Single replacements in a nanobody against a bacterial YdhG-like protein

The target was a bacterial YdhG-like domain-containing protein, possibly one domain of it: MDQKVKNLLDDWQKSNPALYEIANSVRTKIGQLADMASEEVKYGGILFAAPEPFCGIFVYKQHVTVEFAHGAEMADPHGLLEGKGKGRRHLKLHTLEDVENKHLTDYLRLAQQAAE

The starting nanobody, numbered sequentially along its chain, was: QVQLQESGGGLVQPGSSLRLSCAASGFTFEDYEMHWVRQAPGKGPEWVSIILDDPSEPNYATSVKGRFSISRDNPSKTLYLQMNSLRPEDSAVYYCARPKRKPLSHFDIDIKKMYRGQGTQVTVSS

Predicted complex (target, then binder):
């Protein structure tokens, strides 16, 4: 694991353990879907590429955001994507249950496909 | 033409506060994420903070988190950086910056290739 990624995860865990658990659950699901994905810390978050950039994890004050690099191009089968503009869409996760309830795994798969 | 003009820098003692402003023109300000980037003499640019276009959510470099606060006022097309508890290592020229185009992802952003203003000098010294 990259030291910058470890430092950011440690910072999230110290500052907000509940949101850290959400972010770590998301990171685990990304690793299960794309086990060769690269991780890079940028702009306060973790960006993932496999091999093209497809998503990022950002922890804000009251929620975790999963941002999709090509979100405007991907299907939105559950109508849950937020955001505007030509490229990026995101999901906001306020609780650990949101990971399953907002169908994160479906959106991760679609995001990876849209990046290809 | 994209224009960015920073102001509010100065010479202050450690522990002081400063508020930087950036006046933006020549583009639809509310449609772009905005950044603060700083550069000390003889060093490369260092990313400081971002505020997203919508929702206007901020994020920070670890070195300034908890001390600095970025904000924007879309009607006045102005970006701000509130800097509290200033330290000598915060001394730099501070630039407000905009990506050259709306990025498709954060991997598309190169802080060396953003539009920037002339910068405003912040010096923290006894």
């Amino acid at each position: 694991m990259d030291q910058k990624v470890k430092n950011l995860l440690d910072d999230w865990q110290k500052s907000n353990p509940a949101l850290y658990e959400i972010a770590n659950s998301v990171r685990t699901k990304i690793g299960q879907l794309a086990d060769m994905a690269s991780e890079e810390v940028k702009y306060g978050g973790i960006l993932f590429a496999a091999p093209e950039p497809f998503c990022g994890i950002f922890v804000y004050k009251q929620h975790v955001t999963v941002e999709f690099a090509h979100g405007a191009e991907m299907a939105d089968p559950h109508g849950l994507l937020e955001g505007k503009g030509k490229g990026r869409r995101h999901l906001k996760l306020h609780t650990l249950e949101d990971v399953e309830n907002k169908h994160l795994t479906d959106y991760l798969r679609l995001a990876q496909q849209a990046a290809e | 033409q994209v224009q960015l003009q920073e102001s509010g820098g100065g010479l202050v003692q450690p522990g002081s506060s400063l508020r930087l402003s950036c006046a933006a023109s020549g583009f639809t300000f509310e449609d772009y994420e905005m950044h603060w980037v700083r550069q000390a003499p003889g060093k490369g640019p260092e990313w400081v903070s971002i505020i997203l276009d919508d929702p206007s959510e901020p994020n920070y470099a670890t070195s300034v988190k908890g001390r600095f606060s970025i904000s924007r006022d879309n009607p006045s097309k102005t970006l701000y950086l509130q800097m509290n508890s200033l330290r000598p290592e915060d001394s730099a020229v501070y630039y407000c910056a905009r990506p050259k185009r709306k990025p498709l992802s954060h991997f598309d952003i190169d802080i060396k290739k953003m539009y920037r203003g002339q910068g405003t000098q912040v010096t923290v010294s006894s």

All structures and binding effects described here came from computed models of the complex, not from measurements.

The first step, Phe107Pro in the nanobody's CDR3 loop, was predicted to diminish binding. The phenylalanine had rested against the target's Leu47 and Pro53, whereas the proline variant could not be placed reliably on the target. Proline offers less nonpolar surface and restricts the backbone, and either could have mattered. The starting design remained the current lead.

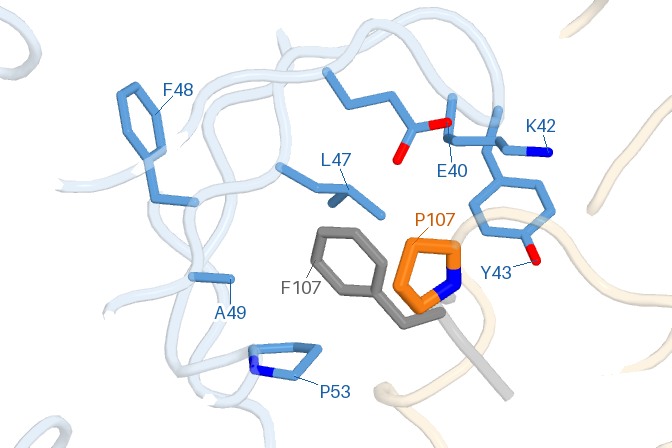
Phe107Pro, with the old side chain gray, the new one orange and target residues blue, including Tyr43, Leu47 and Pro53. In every panel, a dashed line is a polar contact in that particular model; the text follows the consensus of the predictions, so the two can differ.

Asp54Tyr, in CDR2, was predicted to boost binding and became the current lead. Aspartate had only grazed the target's Lys84, while tyrosine lay against it, plausibly because a broad ring suits lysine's long hydrocarbon stem. Nearby, the binder's Glu57 gained contact with target Lys61, hydrogen bonding to its backbone, and binder Asn59 gained a hydrogen bond to target Tyr60.

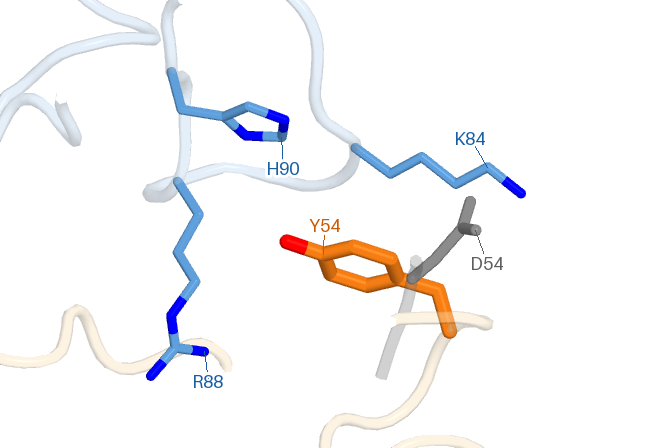
Asp54Tyr beside the target's Lys84, Arg88 and His90.

Glu57Ile, also in CDR2, was predicted to diminish binding sharply and was dropped. Glutamate had touched the target's Tyr60 and Lys61 and hydrogen bonded to the latter's backbone. With isoleucine, no dependable model of the complex emerged. Its branched hydrocarbon side chain cannot form hydrogen bonds, which may explain the loss.

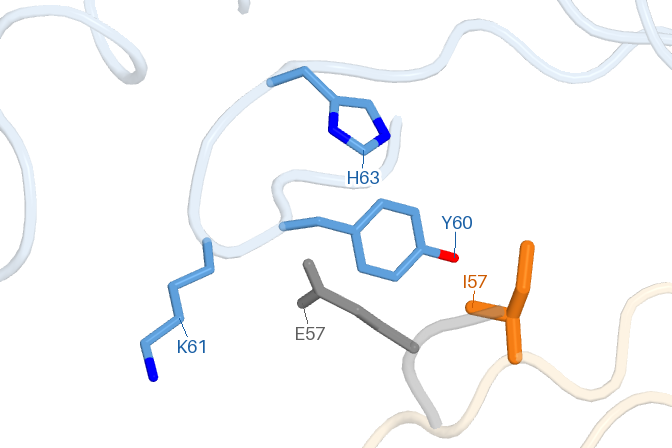
Glu57Ile with target residues Tyr60, Lys61 and His63.

In CDR1, Glu33Trp brought a predicted boost in binding and joined Tyr54 in the current lead. A salt bridge to the target's Arg88 gave way to tryptophan lying against the same residue. Aromatic rings pair well with arginine's flat, positively charged end, which may have repaid the lost charge pair. Elsewhere, the binder's framework Lys65 gained a salt bridge to target Asp11, and binder Asn59 settled against target Gly44 while losing its bond to Tyr60. Binder Glu57 exchanged its contacts with target Lys61 for a hydrogen bond to His63.

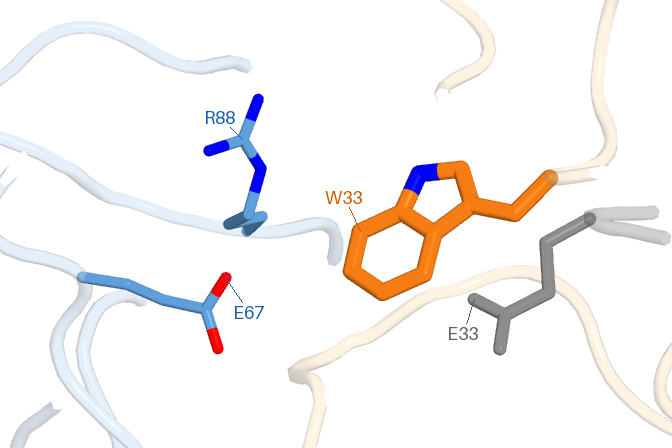
Glu33Trp near the target's Glu67 and Arg88.

The next replacement, Asn59Leu in CDR2, was predicted to diminish binding greatly and was not kept. Asparagine had fitted against the target loop at Tyr43 and Gly44, hydrogen bonding to the glycine's backbone. The leucine variant had no trustworthy placement. Since leucine is similar in size, the missing polar amide was the likely cause.

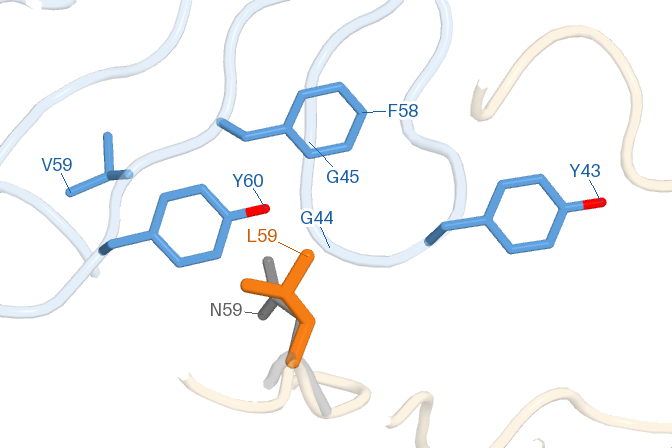
Asn59Leu among target residues Tyr43, Gly44, Phe58 and Tyr60.

With Ser105Tyr in CDR3, predicted binding diminished steeply, and the current lead stood. Serine had sat against Glu67 on a target strand, but the tyrosine variant's position on the target was uncertain. A bulky ring may simply not have fitted where serine did.

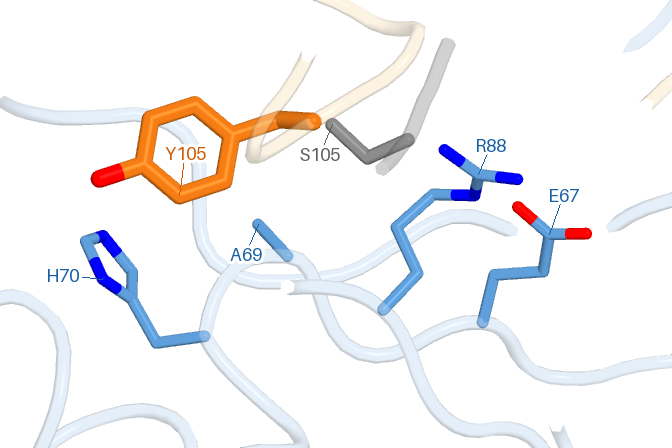
Ser105Tyr alongside the target's Glu67, Ala69, His70 and Arg88.

Phe107Tyr was predicted to diminish binding severely, so phenylalanine stayed. In the current lead its ring contacted the target's Leu47, Pro53, Cys55 and Ala69, a largely nonpolar patch. Tyrosine adds only a hydroxyl, yet it gave no convincing complex. The patch probably lacked either room or a hydrogen-bond partner for that group.

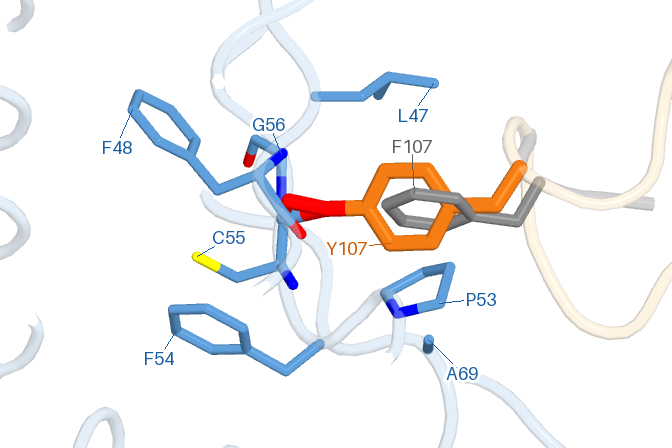
Phe107Tyr with the target's Leu47, Pro53, Cys55 and Ala69.

Leu104Lys, in CDR3, was predicted to boost binding and was carried forward with Trp33 and Tyr54. Leucine had leaned on the target's Lys86 and Gly87, while lysine only brushed those residues, Phe68 and Arg88. The binder's Glu57 also lost its hydrogen bond to target His63. These thinner contacts did not explain the gain.

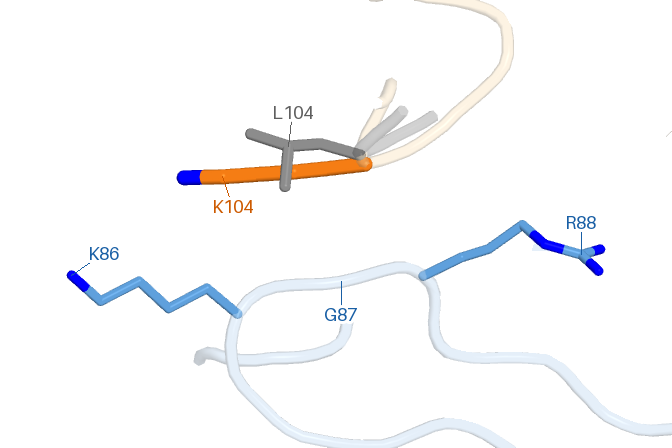
Leu104Lys next to target residues Lys86, Gly87 and Arg88.

Phe107Gly greatly diminished predicted binding and was set aside. The ring had nestled among the target's Leu47, Phe48, Pro53, Cys55 and Ala69, and without it no reliable arrangement was found. Glycine would leave that patch uncovered and loosen the loop. Together with the proline and tyrosine results, this suggested a need for a large, wholly nonpolar side chain.

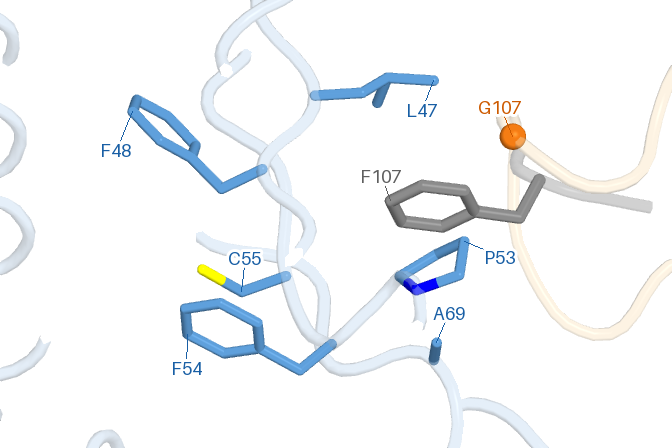
Phe107Gly amid the target's Leu47, Phe48, Pro53, Cys55 and Ala69.

Ile111Leu, further along CDR3, left predicted binding about the same, and the current lead kept isoleucine. Both side chains touched the target's Tyr43. They share size and nonpolar character, and this contact seemed indifferent to where the side chain branched.

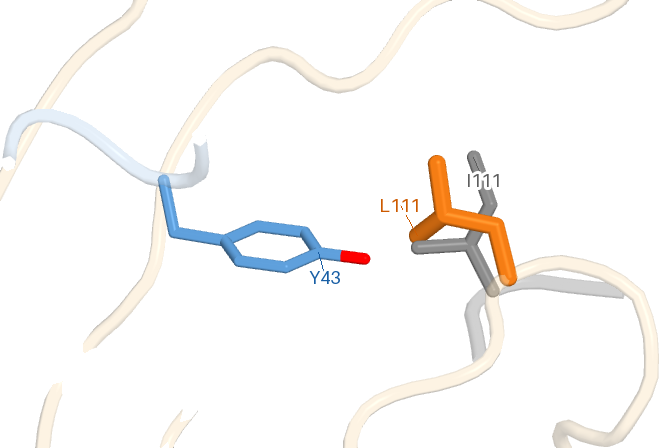
Ile111Leu beside the target's Tyr43.

Tyr54Asp, restoring the starting residue, was predicted to boost binding strongly and gave a new current lead. By this step the tyrosine had no consistent target contact, whereas aspartate formed a salt bridge with the target's Lys92. Binder Glu57 came against target His63 and gained hydrogen bonds to it and Thr65, although binder Ile111 lost touch with target Tyr43. Aspartate had lacked this salt bridge in the starting design. The intervening Glu33Trp+Leu104Lys had presumably shifted how CDR2 met the target, reversing the preference at this position.

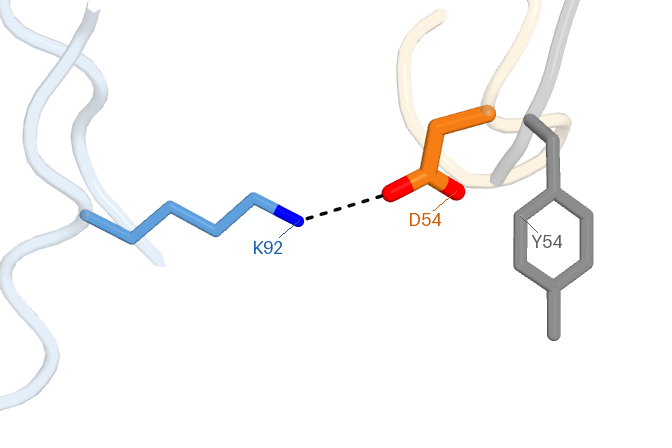
Tyr54Asp with the target's Lys92.

His106Met, in CDR3, was predicted to diminish binding markedly and was discarded. Like histidine, methionine lay against the target's Tyr43, Phe58 and Glu67, and its backbone still hydrogen bonded to Glu67. What disappeared was the side-chain hydrogen bond to that glutamate. Filling the space was apparently not enough without histidine's polar ring.

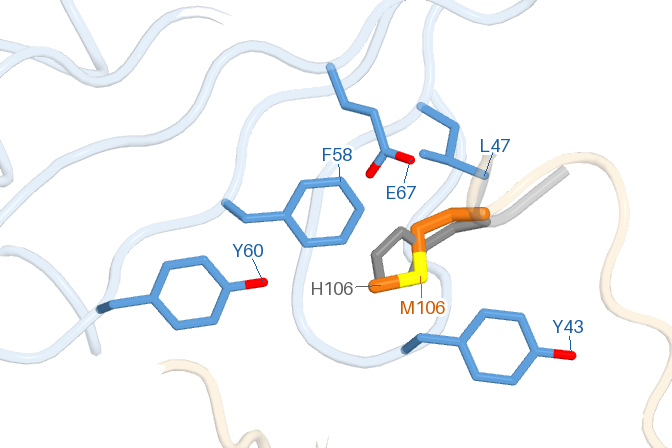
His106Met among target residues Tyr43, Phe58 and Glu67.

Predicted binding was essentially unchanged by Pro58Tyr in CDR2, which was not adopted. Proline had skimmed the target's Tyr60, and tyrosine made only glancing contact with Tyr60 and Lys61, so the larger ring seemed to add little. Hydrogen bonds from binder Asn59 to target Gly44 and from binder Ile109 to target Tyr43 were lost without evident cost.

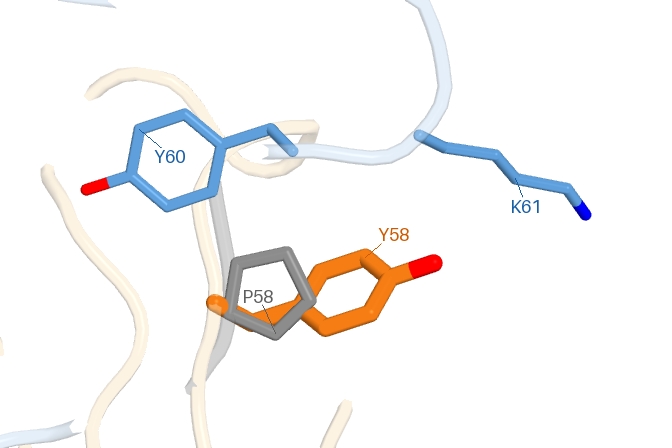
Pro58Tyr near the target's Tyr60 and Lys61.

Asn59Leu, now tried with Asp54 and Lys104 present, was again predicted to diminish binding greatly, and asparagine stayed. The amide had hydrogen bonded to the backbone of the target's Tyr43 and Gly44, while leucine contacted the target's Phe58 and Tyr60 instead. Binder Asp54 lost its salt bridge to target Lys92, and binder Glu57 its bond to target Thr65. A new backbone hydrogen bond between binder Lys104 and target Arg88, and renewed contact between binder Ile111 and target Tyr43, did not compensate. In both settings, the target's loop backbone appeared to favor a polar partner.

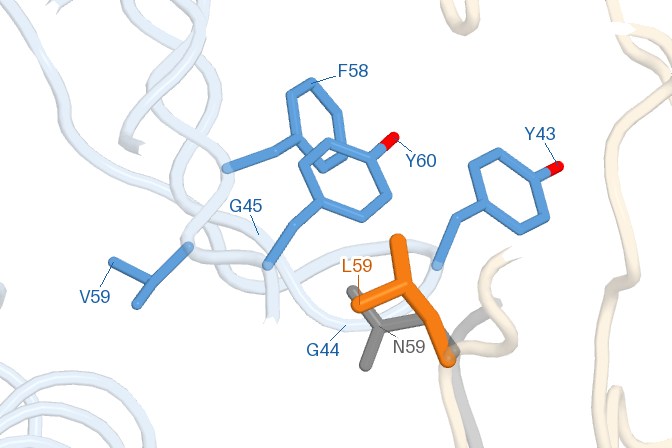
Asn59Leu with the target's Tyr43, Gly44, Phe58 and Tyr60.

The charge reversal Lys104Glu made little difference to predicted binding, so lysine remained. In place of lysine's faint contacts, glutamate formed a backbone-to-backbone hydrogen bond with the target's Arg88. Meanwhile, binder Glu57 and Asn59 lost hydrogen bonds to target Thr65 and Gly44 respectively, and binder Ser105 parted from target Glu67. With opposite charges faring alike, lysine's earlier advantage over leucine probably did not depend on its positive charge.

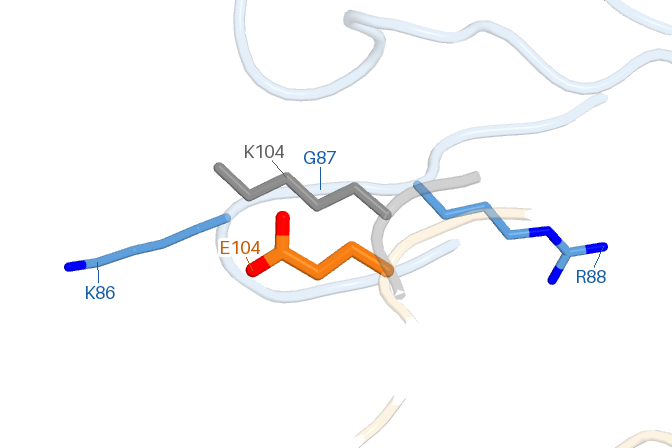
Lys104Glu alongside target residues Lys86, Gly87 and Arg88.

Ile109Tyr, in CDR3, was predicted to diminish binding heavily and was not retained. Both residues rested on the target's Tyr43 and hydrogen bonded to it through their backbone, so the differences lay elsewhere. Binder Asp54, Glu57 and Asn59 lost, respectively, the salt bridge to target Lys92, the hydrogen bond to Thr65 and the close fit against Tyr43. Binder His35 and Ile111 gained contact with target Tyr43, and binder Lys104 gained a backbone hydrogen bond with target Arg88. The larger ring may have tilted the nanobody at the expense of CDR2.

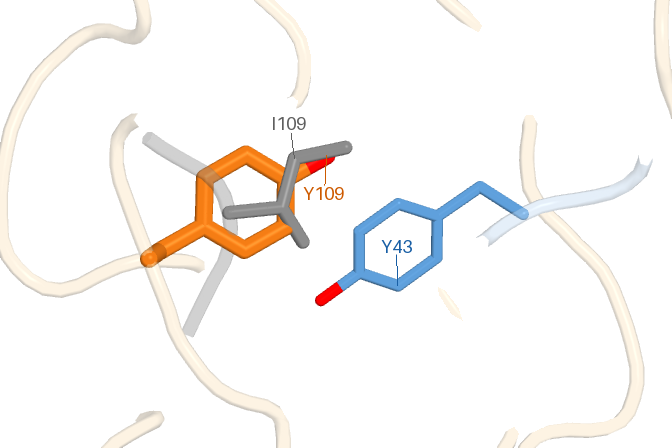
Ile109Tyr next to the target's Tyr43.

The best design in the series carried Glu33Trp+Leu104Lys. It had a confidently modelled interface and was predicted to bind far better than the start: QVQLQESGGGLVQPGSSLRLSCAASGFTFEDYWMHWVRQAPGKGPEWVSIILDDPSEPNYATSVKGRFSISRDNPSKTLYLQMNSLRPEDSAVYYCARPKRKPKSHFDIDIKKMYRGQGTQVTVSS

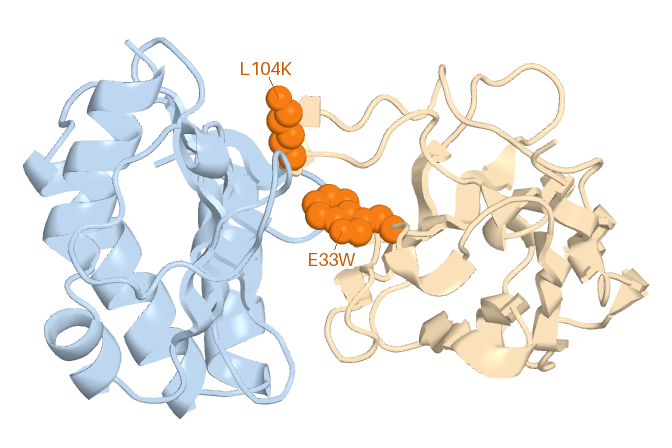
The whole final complex, with the target pale blue, the binder pale orange and the side chains of Glu33Trp+Leu104Lys as orange spheres.

For this target, the predictions favored an interface carried by CDR3 and CDR2. In CDR3, they called for Phe107's nonpolar ring on the target's Leu47, Pro53 and Ala69, His106's polar ring bonded to target Glu67, a modest aliphatic residue at 109 against target Tyr43, and a small residue at 105. In CDR2, they favored polar side chains: Asn59 for the target backbone at Tyr43 and Gly44, and Glu57 for target His63, Thr65 and a salt bridge to Arg88. Tryptophan was preferred at binder position 33, against target Arg88, and once Trp33 and Lys104 were present, so was Asp54, paired with target Lys92. Binder positions 58 and 111 tolerated the replacements tried, and 104 accepted either charge. The predictions argued against nonpolar replacements at 57, 59 and 106, bulky rings at 105 and 109, and removing Phe107's ring or adding a hydroxyl to it.